The target is a (2Fe-2S)-binding protein from Cyanobacteriota.

Target sequence: MTFQHPSSSPSPSSPSSHPPISPSISLHFPNTDYPAIAVDPHQPLYANLTLHNSPILFGCRTGICGTCLVAATGDMLSADADEQEVLDILAPHCPTVRLACQIHAIGDLTLTPLQQNPS

Starting binder: SGEFEEKIEKLFNRYLRKKGKEKYDKFFKRIMERVGDELSLQQIILLLVKGVEQEVEDADEYIEEWKQQQ

The two are predicted to dock like this:
Amino acid sequence: MTFQHPSSSPSPSSPSSHPPISPSISLHFPNTDYPAIAVDPHQPLYANLTLHNSPILFGCRTGICGTCLVAATGDMLSADADEQEVLDILAPHCPTVRLACQIHAIGDLTLTPLQQNPS
Amino acid sequence: SGEFEEKIEKLFNRYLRKKGKEKYDKFFKRIMERVGDELSLQQIILLLVKGVEQEVEDADEYIEEWKQQQ
Repeated sequence: MTFQHPSSSPSPSSPSSHPPISPSISLHFPNTDYPAIAVDPHQPLYANLTLHNSPILFGCRTGICGTCLVAATGDMLSADADEQEVLDILAPHCPTVRLACQIHAIGDLTLTPLQQNPS
Repeated sequence: SGEFEEKIEKLFNRYLRKKGKEKYDKFFKRIMERVGDELSLQQIILLLVKGVEQEVEDADEYIEEWKQQQ
């Protein structure tokens, strides 16, 4: 164990050990004051979205309460059956509507909450 | 309107079933009566969900406390 200097600096933090930012995707919030942001698509949207950077409200975050309802376009996995049940109640016949907490993004998304926070 | 309230009720009942909760019908009706014309759909759903997490049974006391925090 000879690699560390005796008066040595602390170990580097974990951020340098994960992949570069290049796998991130862009989220766009048109017709709001919120600028587009880059996020990790391997995390749920609520891991990076707050009331300060996003117009989207998150409640239960498990896809059962419907508080995160958005119109969504872009590259994402299809809604599963449990999500579709909520969507059928809240937005029947609206093919672009999703629960934001349940979206699995593949690429860039455009998200518009069906009921917006004040901007 | 009745359509607005009906959508919220259906979603809230779905939430209750998934959480294994029952007997919030009076709570729901009172919340809608007190704030249904003032709040958005998402705000009402958040208020209802928070009430269930806090195990509220008396909507009037809950609403008064909530209003004092606004």

No experiment stands behind the structures or binding outcomes here; all of them are computed predictions.

Step 1 is L11R/Q42E/I45E, and the binder is predicted to be far looser than the starting design. Before the change, binder L11 rests against target V86 and L90, while binder Q42 and I45 meet target T67 and C65, respectively. Afterward, the binder has no reliable placement on the target. Burying a charge where a hydrocarbon side chain used to sit is usually costly, which is a plausible cause, though the three mutations can't be judged separately. The starting design remains the parent sequence, the one the next step builds on.

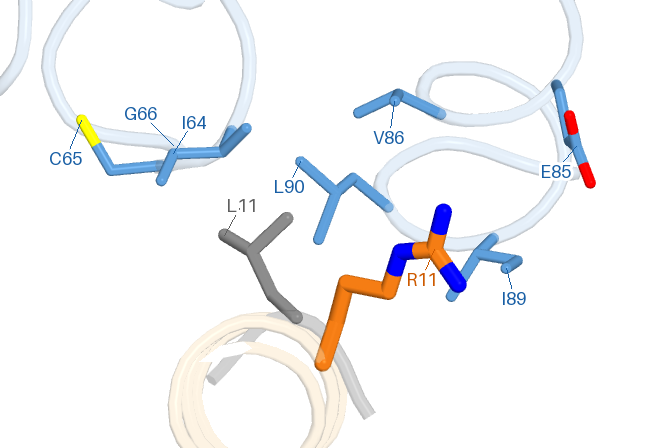
L11R near target V86, I89 and L90, with the old side chain in gray, the new one in orange and target residues in blue. Here and below, any dashes link polar atoms that lie close in one sampled model; the discussion ignores those that don't recur across predictions.

In step 2, the binder bearing I8A/R14I/Y15E forms a complex predicted to be far tighter than with the parent sequence. All three sites are in helix 1, and position 8 has no lasting target contact before or after. Binder R14 had a salt bridge to target E85 and a hydrogen bond to the backbone of target D82. I14 gives these up, stays against target E85 and V86, and adds target I64. Binder E15 touches I64, as the tyrosine did.

The binder also shifts. Its R17 now pairs with target E85, its K18 trades a salt bridge with target D82 for a hydrogen bond to the backbone of target T62, and its Q42 hydrogen-bonds to target Q115. Binder L41 leaves target L90. One reading is that isoleucine suits the nonpolar surface around target I64 and V86 while R17 takes over the charge pairing. All three mutations enter the parent sequence.

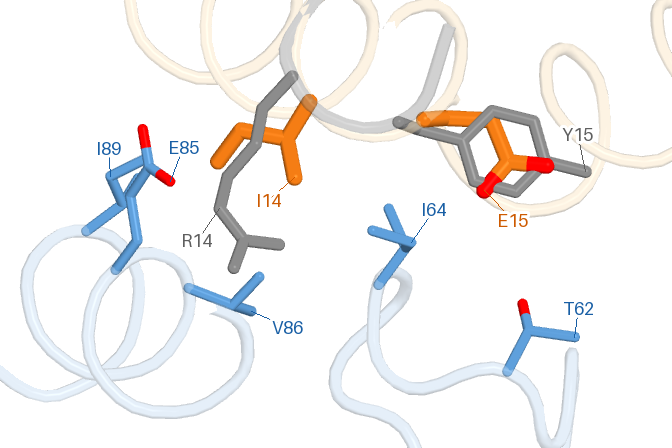
R14I and Y15E near target T62, I64, E85 and V86, with the old binder laid onto the new pose.

Step 3 tries L11M/K18Q, and modelled binding drops sharply. In the parent sequence, L11 nestles among target V86, I89 and L90, and K18 reaches the backbone of target T62. The variant finds no convincing way to dock. Methionine is hydrophobic but shaped differently from leucine, and glutamine is shorter than lysine and uncharged, so either change could be responsible. Neither is kept.

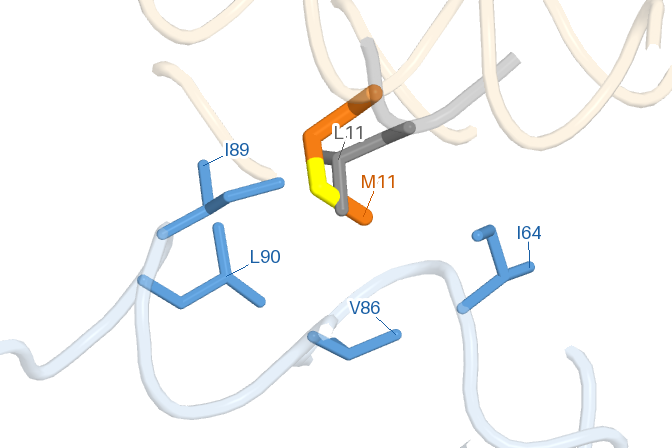
L11M beside target I64, V86, I89 and L90.

With L11K/I45V in step 4, the binder is expected to hold far more loosely than the parent sequence, and its position on the target becomes uncertain. Lysine brings a charge to the greasy patch of target V86, I89 and L90. Valine trims a carbon from the helix 3 side chain that covered target I64 and C65. Both could weaken the hydrophobic contact, and the pair is discarded.

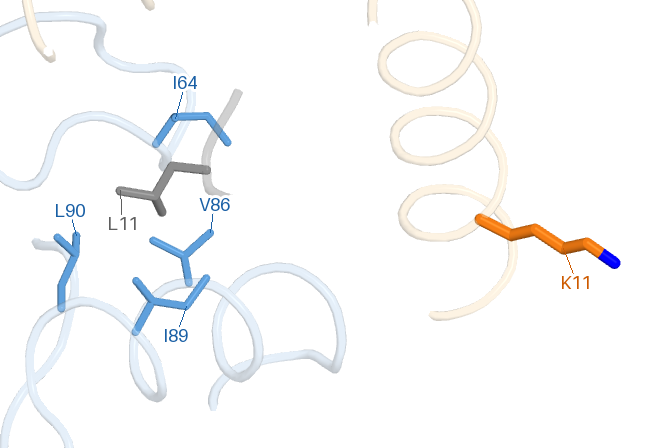
L11K near target V86, I89 and L90, with the variant laid onto the earlier design's pose.

Step 5 brings K18T/I45A/L46A, and the predicted complex is much looser than with the parent sequence. Binder I45 had lain against target I64 and C65, and binder L46 against target C60. Alanines probably leave that surface poorly covered, and threonine at binder position 18 may be too short to reach the backbone of target T62. No dependable bound structure emerges, and the parent sequence stands.

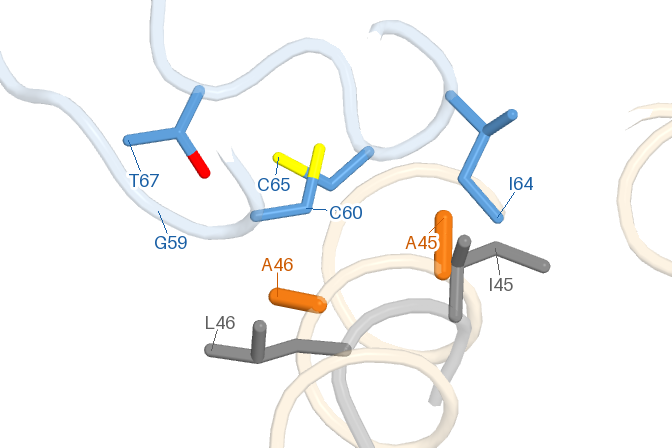
I45A and L46A facing target G59, C60, I64 and C65.

Step 6 tests L11M/E15K/K18L, and predicted binding falls steeply, with no clear docking arrangement left. The mutations reshape the binder residue facing target V86, I89 and L90, reverse a charge beside target I64, and remove the group that hydrogen-bonded to target T62. None is kept. L11M has now appeared in two losses, but both also replace binder K18, so the blame can't be pinned on methionine.

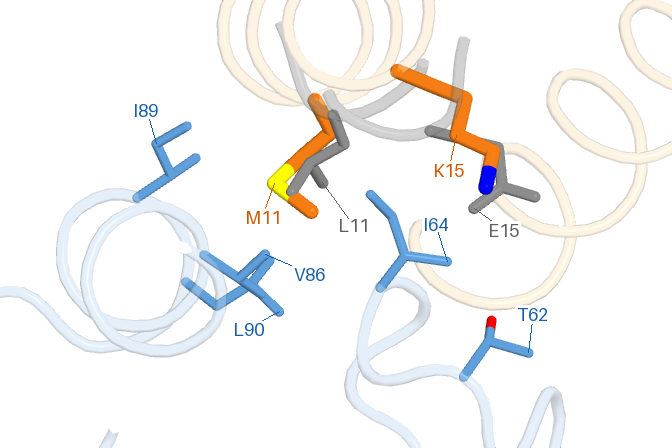
L11M and E15K near target T62, I64, V86 and L90.

Step 7, D25A/L46V, gives a binder predicted to be tighter than the parent sequence. Where binder L46 touched only target C60, V46 meets target G59, C60 and C65. Binder V49 also reaches C60, and binder K18 comes to lie against target D82. In exchange, binder K10 slips back from target I89, and binder Q42 loses its hydrogen bond to target Q115.

The shorter valine may let helix 3 settle closer to the target loop. Binder position 25, in helix 2, makes no regular target contact, but an indirect contribution is possible. Both mutations are carried forward.

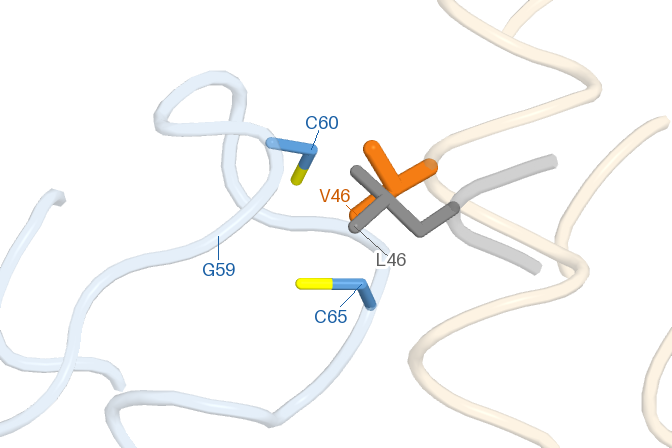
L46V beside target G59, C60 and C65.

In step 8, the complex with I31V/I45M is computed to be tighter than with the parent sequence. Binder M45 touches the same target residues as the isoleucine did, I64 and C65, and position 31 in helix 2 stays off the interface. A flexible, unbranched methionine might mold itself better to the loop, but the contacts don't explain the gain or show which mutation supplies it. Both join the parent sequence.

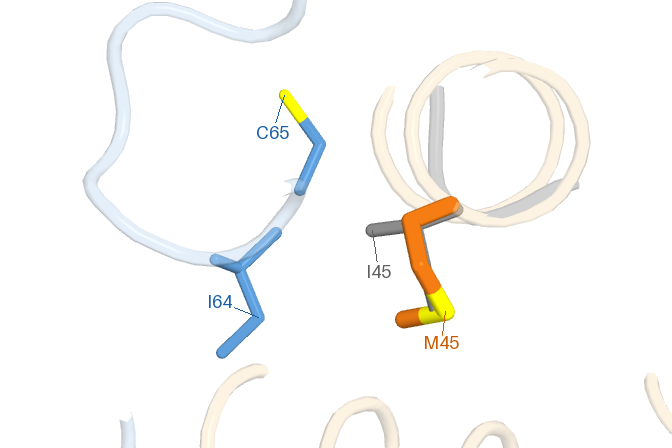
I45M beside target I64 and C65.

Step 9 tries N13E/E57K, and modelled binding drops by a wide margin. Binder position 13 is in helix 1 and position 57 is in a loop, and neither engages the target consistently with either side chain. The altered charges could affect the binder's own fold, but the contacts offer no explanation. The parent sequence is unchanged.

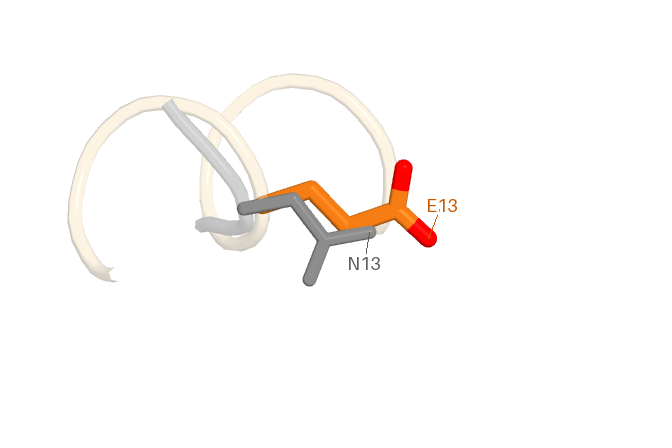
N13E on the binder, with no target residue close enough to draw.

Step 10 is K10R/E65R, and the binder's predicted affinity is on par with the parent sequence. Binder K10 only grazes target I89, whereas arginine lies more fully against it. Binder position 65, in helix 4, stays out of contact. The fuller contact brings no evident net benefit, and the pair is not adopted.

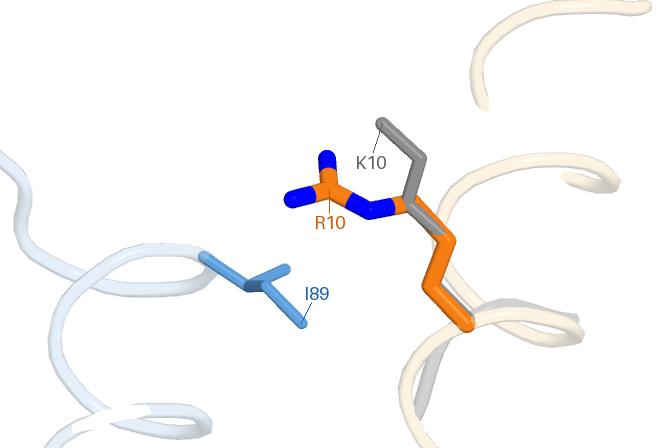
K10R beside target I89.

With E9R/K10R in step 11, the modelled complex is about as tight as with the parent sequence. Binder R10 again leans on target I89, while its neighbor at position 9 reverses charge without gaining a target partner. Helix 1 seems to tolerate arginine at these two sites, but the parent sequence stays as it is.

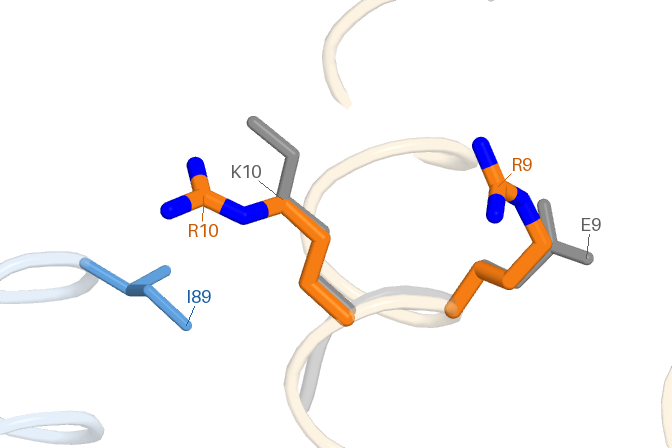
K10R and E9R, shown with target I89.

Step 12 tests K7I/M45I/V46T, and predicted binding weakens greatly. Binder K7 had rested on target I89, which the shorter isoleucine hardly reaches. Binder I45 keeps the contacts with target I64 and C65, but T46 only skims target G59, C60 and C65.

Threonine is nearly the same shape as valine, with a hydroxyl replacing a methyl, so this part of the loop may prefer a fully nonpolar partner. The other two mutations could share in the loss, and all three are dropped.

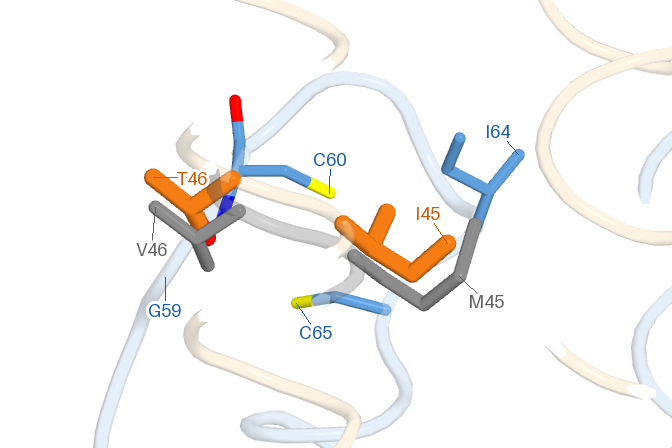
V46T and M45I facing target G59, C60, I64 and C65.

Step 13, D37K/E38L, yields a binder predicted to be much looser than the parent sequence. These helix 2 positions have no persistent contact with the target before or after, so the interface doesn't account for the result. Losing two acidic residues might disturb the binder's fold or charge balance. The mutations are left behind.

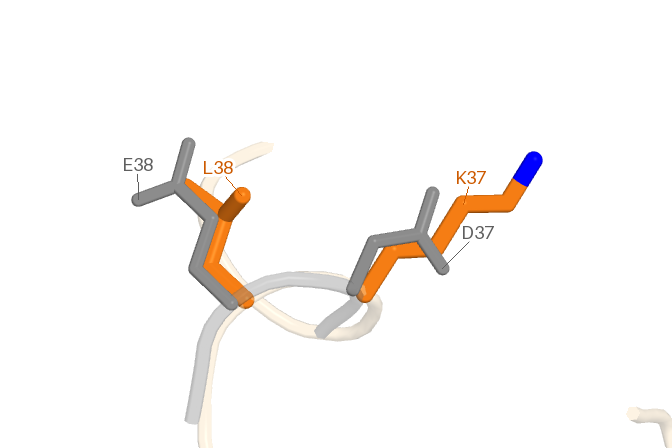
D37K and E38L on the binder, with no target residue near enough to show.

In step 14, the binder bearing K10R/Q68A forms a complex expected to be about as tight as with the parent sequence. Binder R10 once more turns a glancing touch on target I89 into a fuller one, and position 68 in helix 4 remains off the interface. With three different companions, K10R has made little difference, which suggests that lysine and arginine serve about equally well here. The parent sequence keeps K10 and Q68.

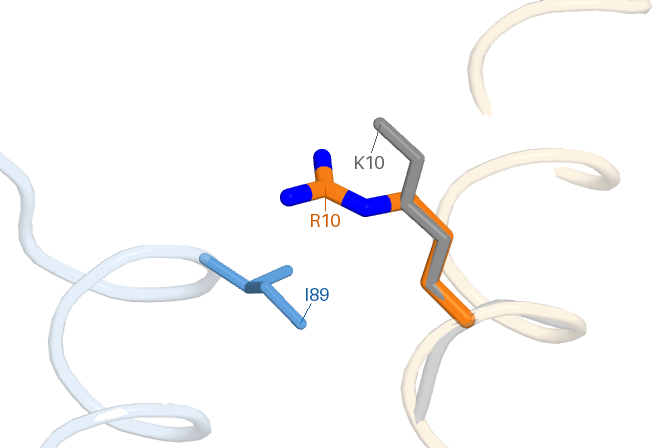
K10R next to target I89.

Step 15 tries I14W/Q42H, and computed binding falls a long way. Binder I14 had fitted among target I64, E85 and V86, with binder Q42 against target T67, but the variant can't be placed with any certainty. Tryptophan may be too bulky for the space at position 14, and histidine's ring may suit T67 less well than flexible glutamine. Neither is retained.

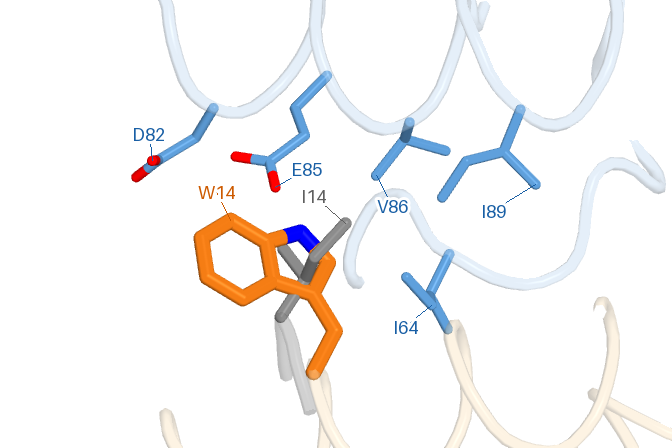
I14W near target I64, D82, E85 and V86.

Step 16 is K10M/K23E, and the binder is predicted to be far looser than the parent sequence. It adopts a different orientation, in which M10 lacks even the light touch that lysine had on target I89. Binder position 23, in a loop, has no regular target contact in either form. The binder becomes more negative, which might matter near the target's acidic residues, but such a small contact change doesn't explain so large a loss. The pair is set aside.

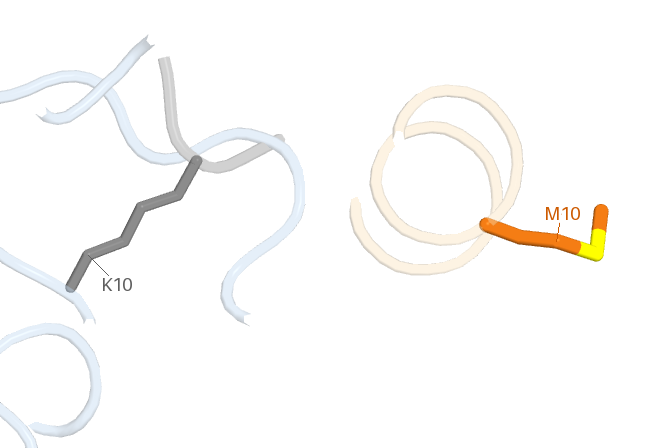
K10M with the old binder laid onto the new pose and no target residue close enough to draw.

With L11G/E15K/Q42F in step 17, the modelled complex is much looser than with the parent sequence and has no well-defined geometry. Glycine removes the side chain that met target V86, I89 and L90, and it tends to destabilize helices too. The other mutations reverse the charge beside target I64 and put a large aromatic ring by target T67. None is kept. Every variant replacing binder L11 has fared badly, though each carried other mutations as well.

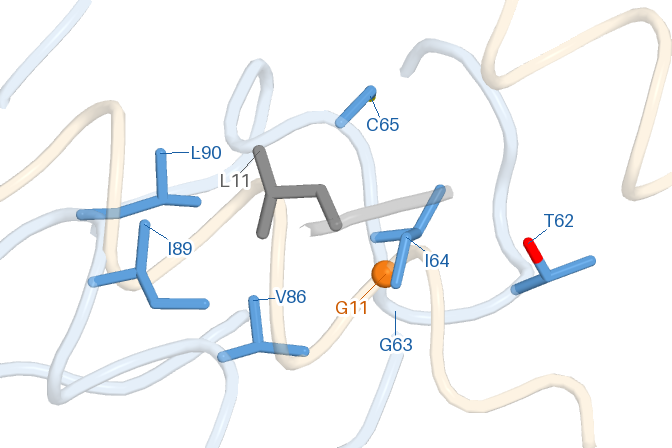
L11G near target I64, V86, I89 and L90, with the variant laid onto the earlier design's pose.

Step 18 tests I14K/E15Y, and predicted binding drops heavily. The binder sits differently: position 14 loses its hold on target I64, E85 and V86, and position 15 leaves I64. Tyrosine did touch I64 in the starting design, so the charged lysine is a plausible suspect, although this pair doesn't isolate it. The parent sequence stands.

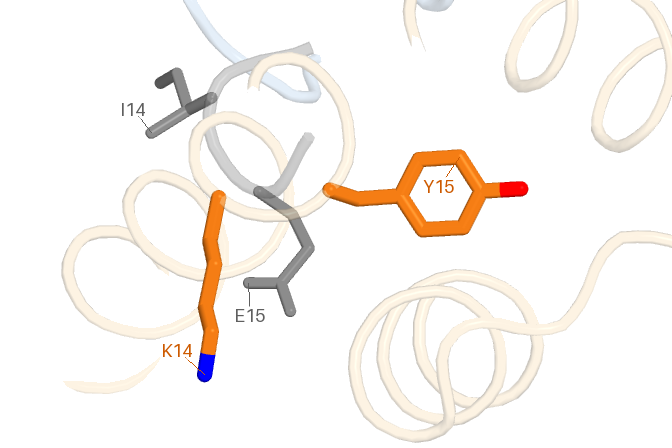
I14K and E15Y with the old binder laid onto the new pose and no target residue near enough to show.

Step 19, I14R/E61S, gives a binder expected to be far looser than the parent sequence, with no trustworthy placement on the target. Binder E61, in helix 4, had no lasting target contact, so suspicion falls mainly on losing the isoleucine that met target I64, E85 and V86. Arginine at position 14 paired with E85 in the starting design, but binder R17 has since taken that role, and a second arginine may crowd it. Neither mutation is carried forward.

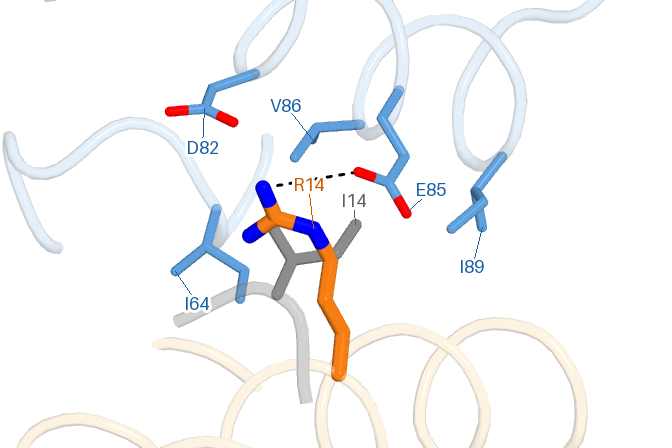
I14R near target I64, D82, E85 and V86.

The best design overall is the one from step 8. It carries I8A/R14I/Y15E/D25A/I31V/I45M/L46V, has a confidently modelled interface, and is predicted to bind far more tightly than the starting design.

Final binder: SGEFEEKAEKLFNIELRKKGKEKYAKFFKRVMERVGDELSLQQIMVLLVKGVEQEVEDADEYIEEWKQQQ

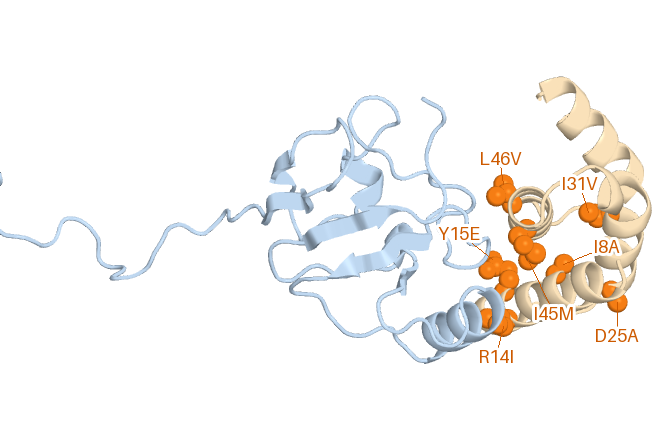
The whole final complex, with the target in pale blue, the binder in pale orange and the side chains that differ from the start as orange spheres.

For this target, the predictions favor medium-sized hydrophobic side chains on two binder helices. On helix 1, that means leucine at 11 against target V86, I89 and L90, and isoleucine at 14 among target I64, E85 and V86. On helix 3, it means methionine at 45 and valines at 46 and 49, which together cover target G59, C60, I64 and C65.

Around that core, they favor long polar side chains. Binder R17 forms salt bridges with target D82 and E85, and binder K18 hydrogen-bonds to the backbone of target T62 while touching D82. Binder K7, E15 and Q42 rest against target I89, I64 and T67, respectively, and binder position 10 accepts lysine or arginine.

The predictions disfavor designs with a charge at binder position 11, 14 or 45, a bulky ring at 14, alanines at 45 and 46, threonine at 46, or a replacement for L11, K18 or Q42. These lessons come from mutations made in groups, so each is an inference. Charge changes away from the interface also deserve caution, since some come with large predicted losses that the contacts leave unexplained.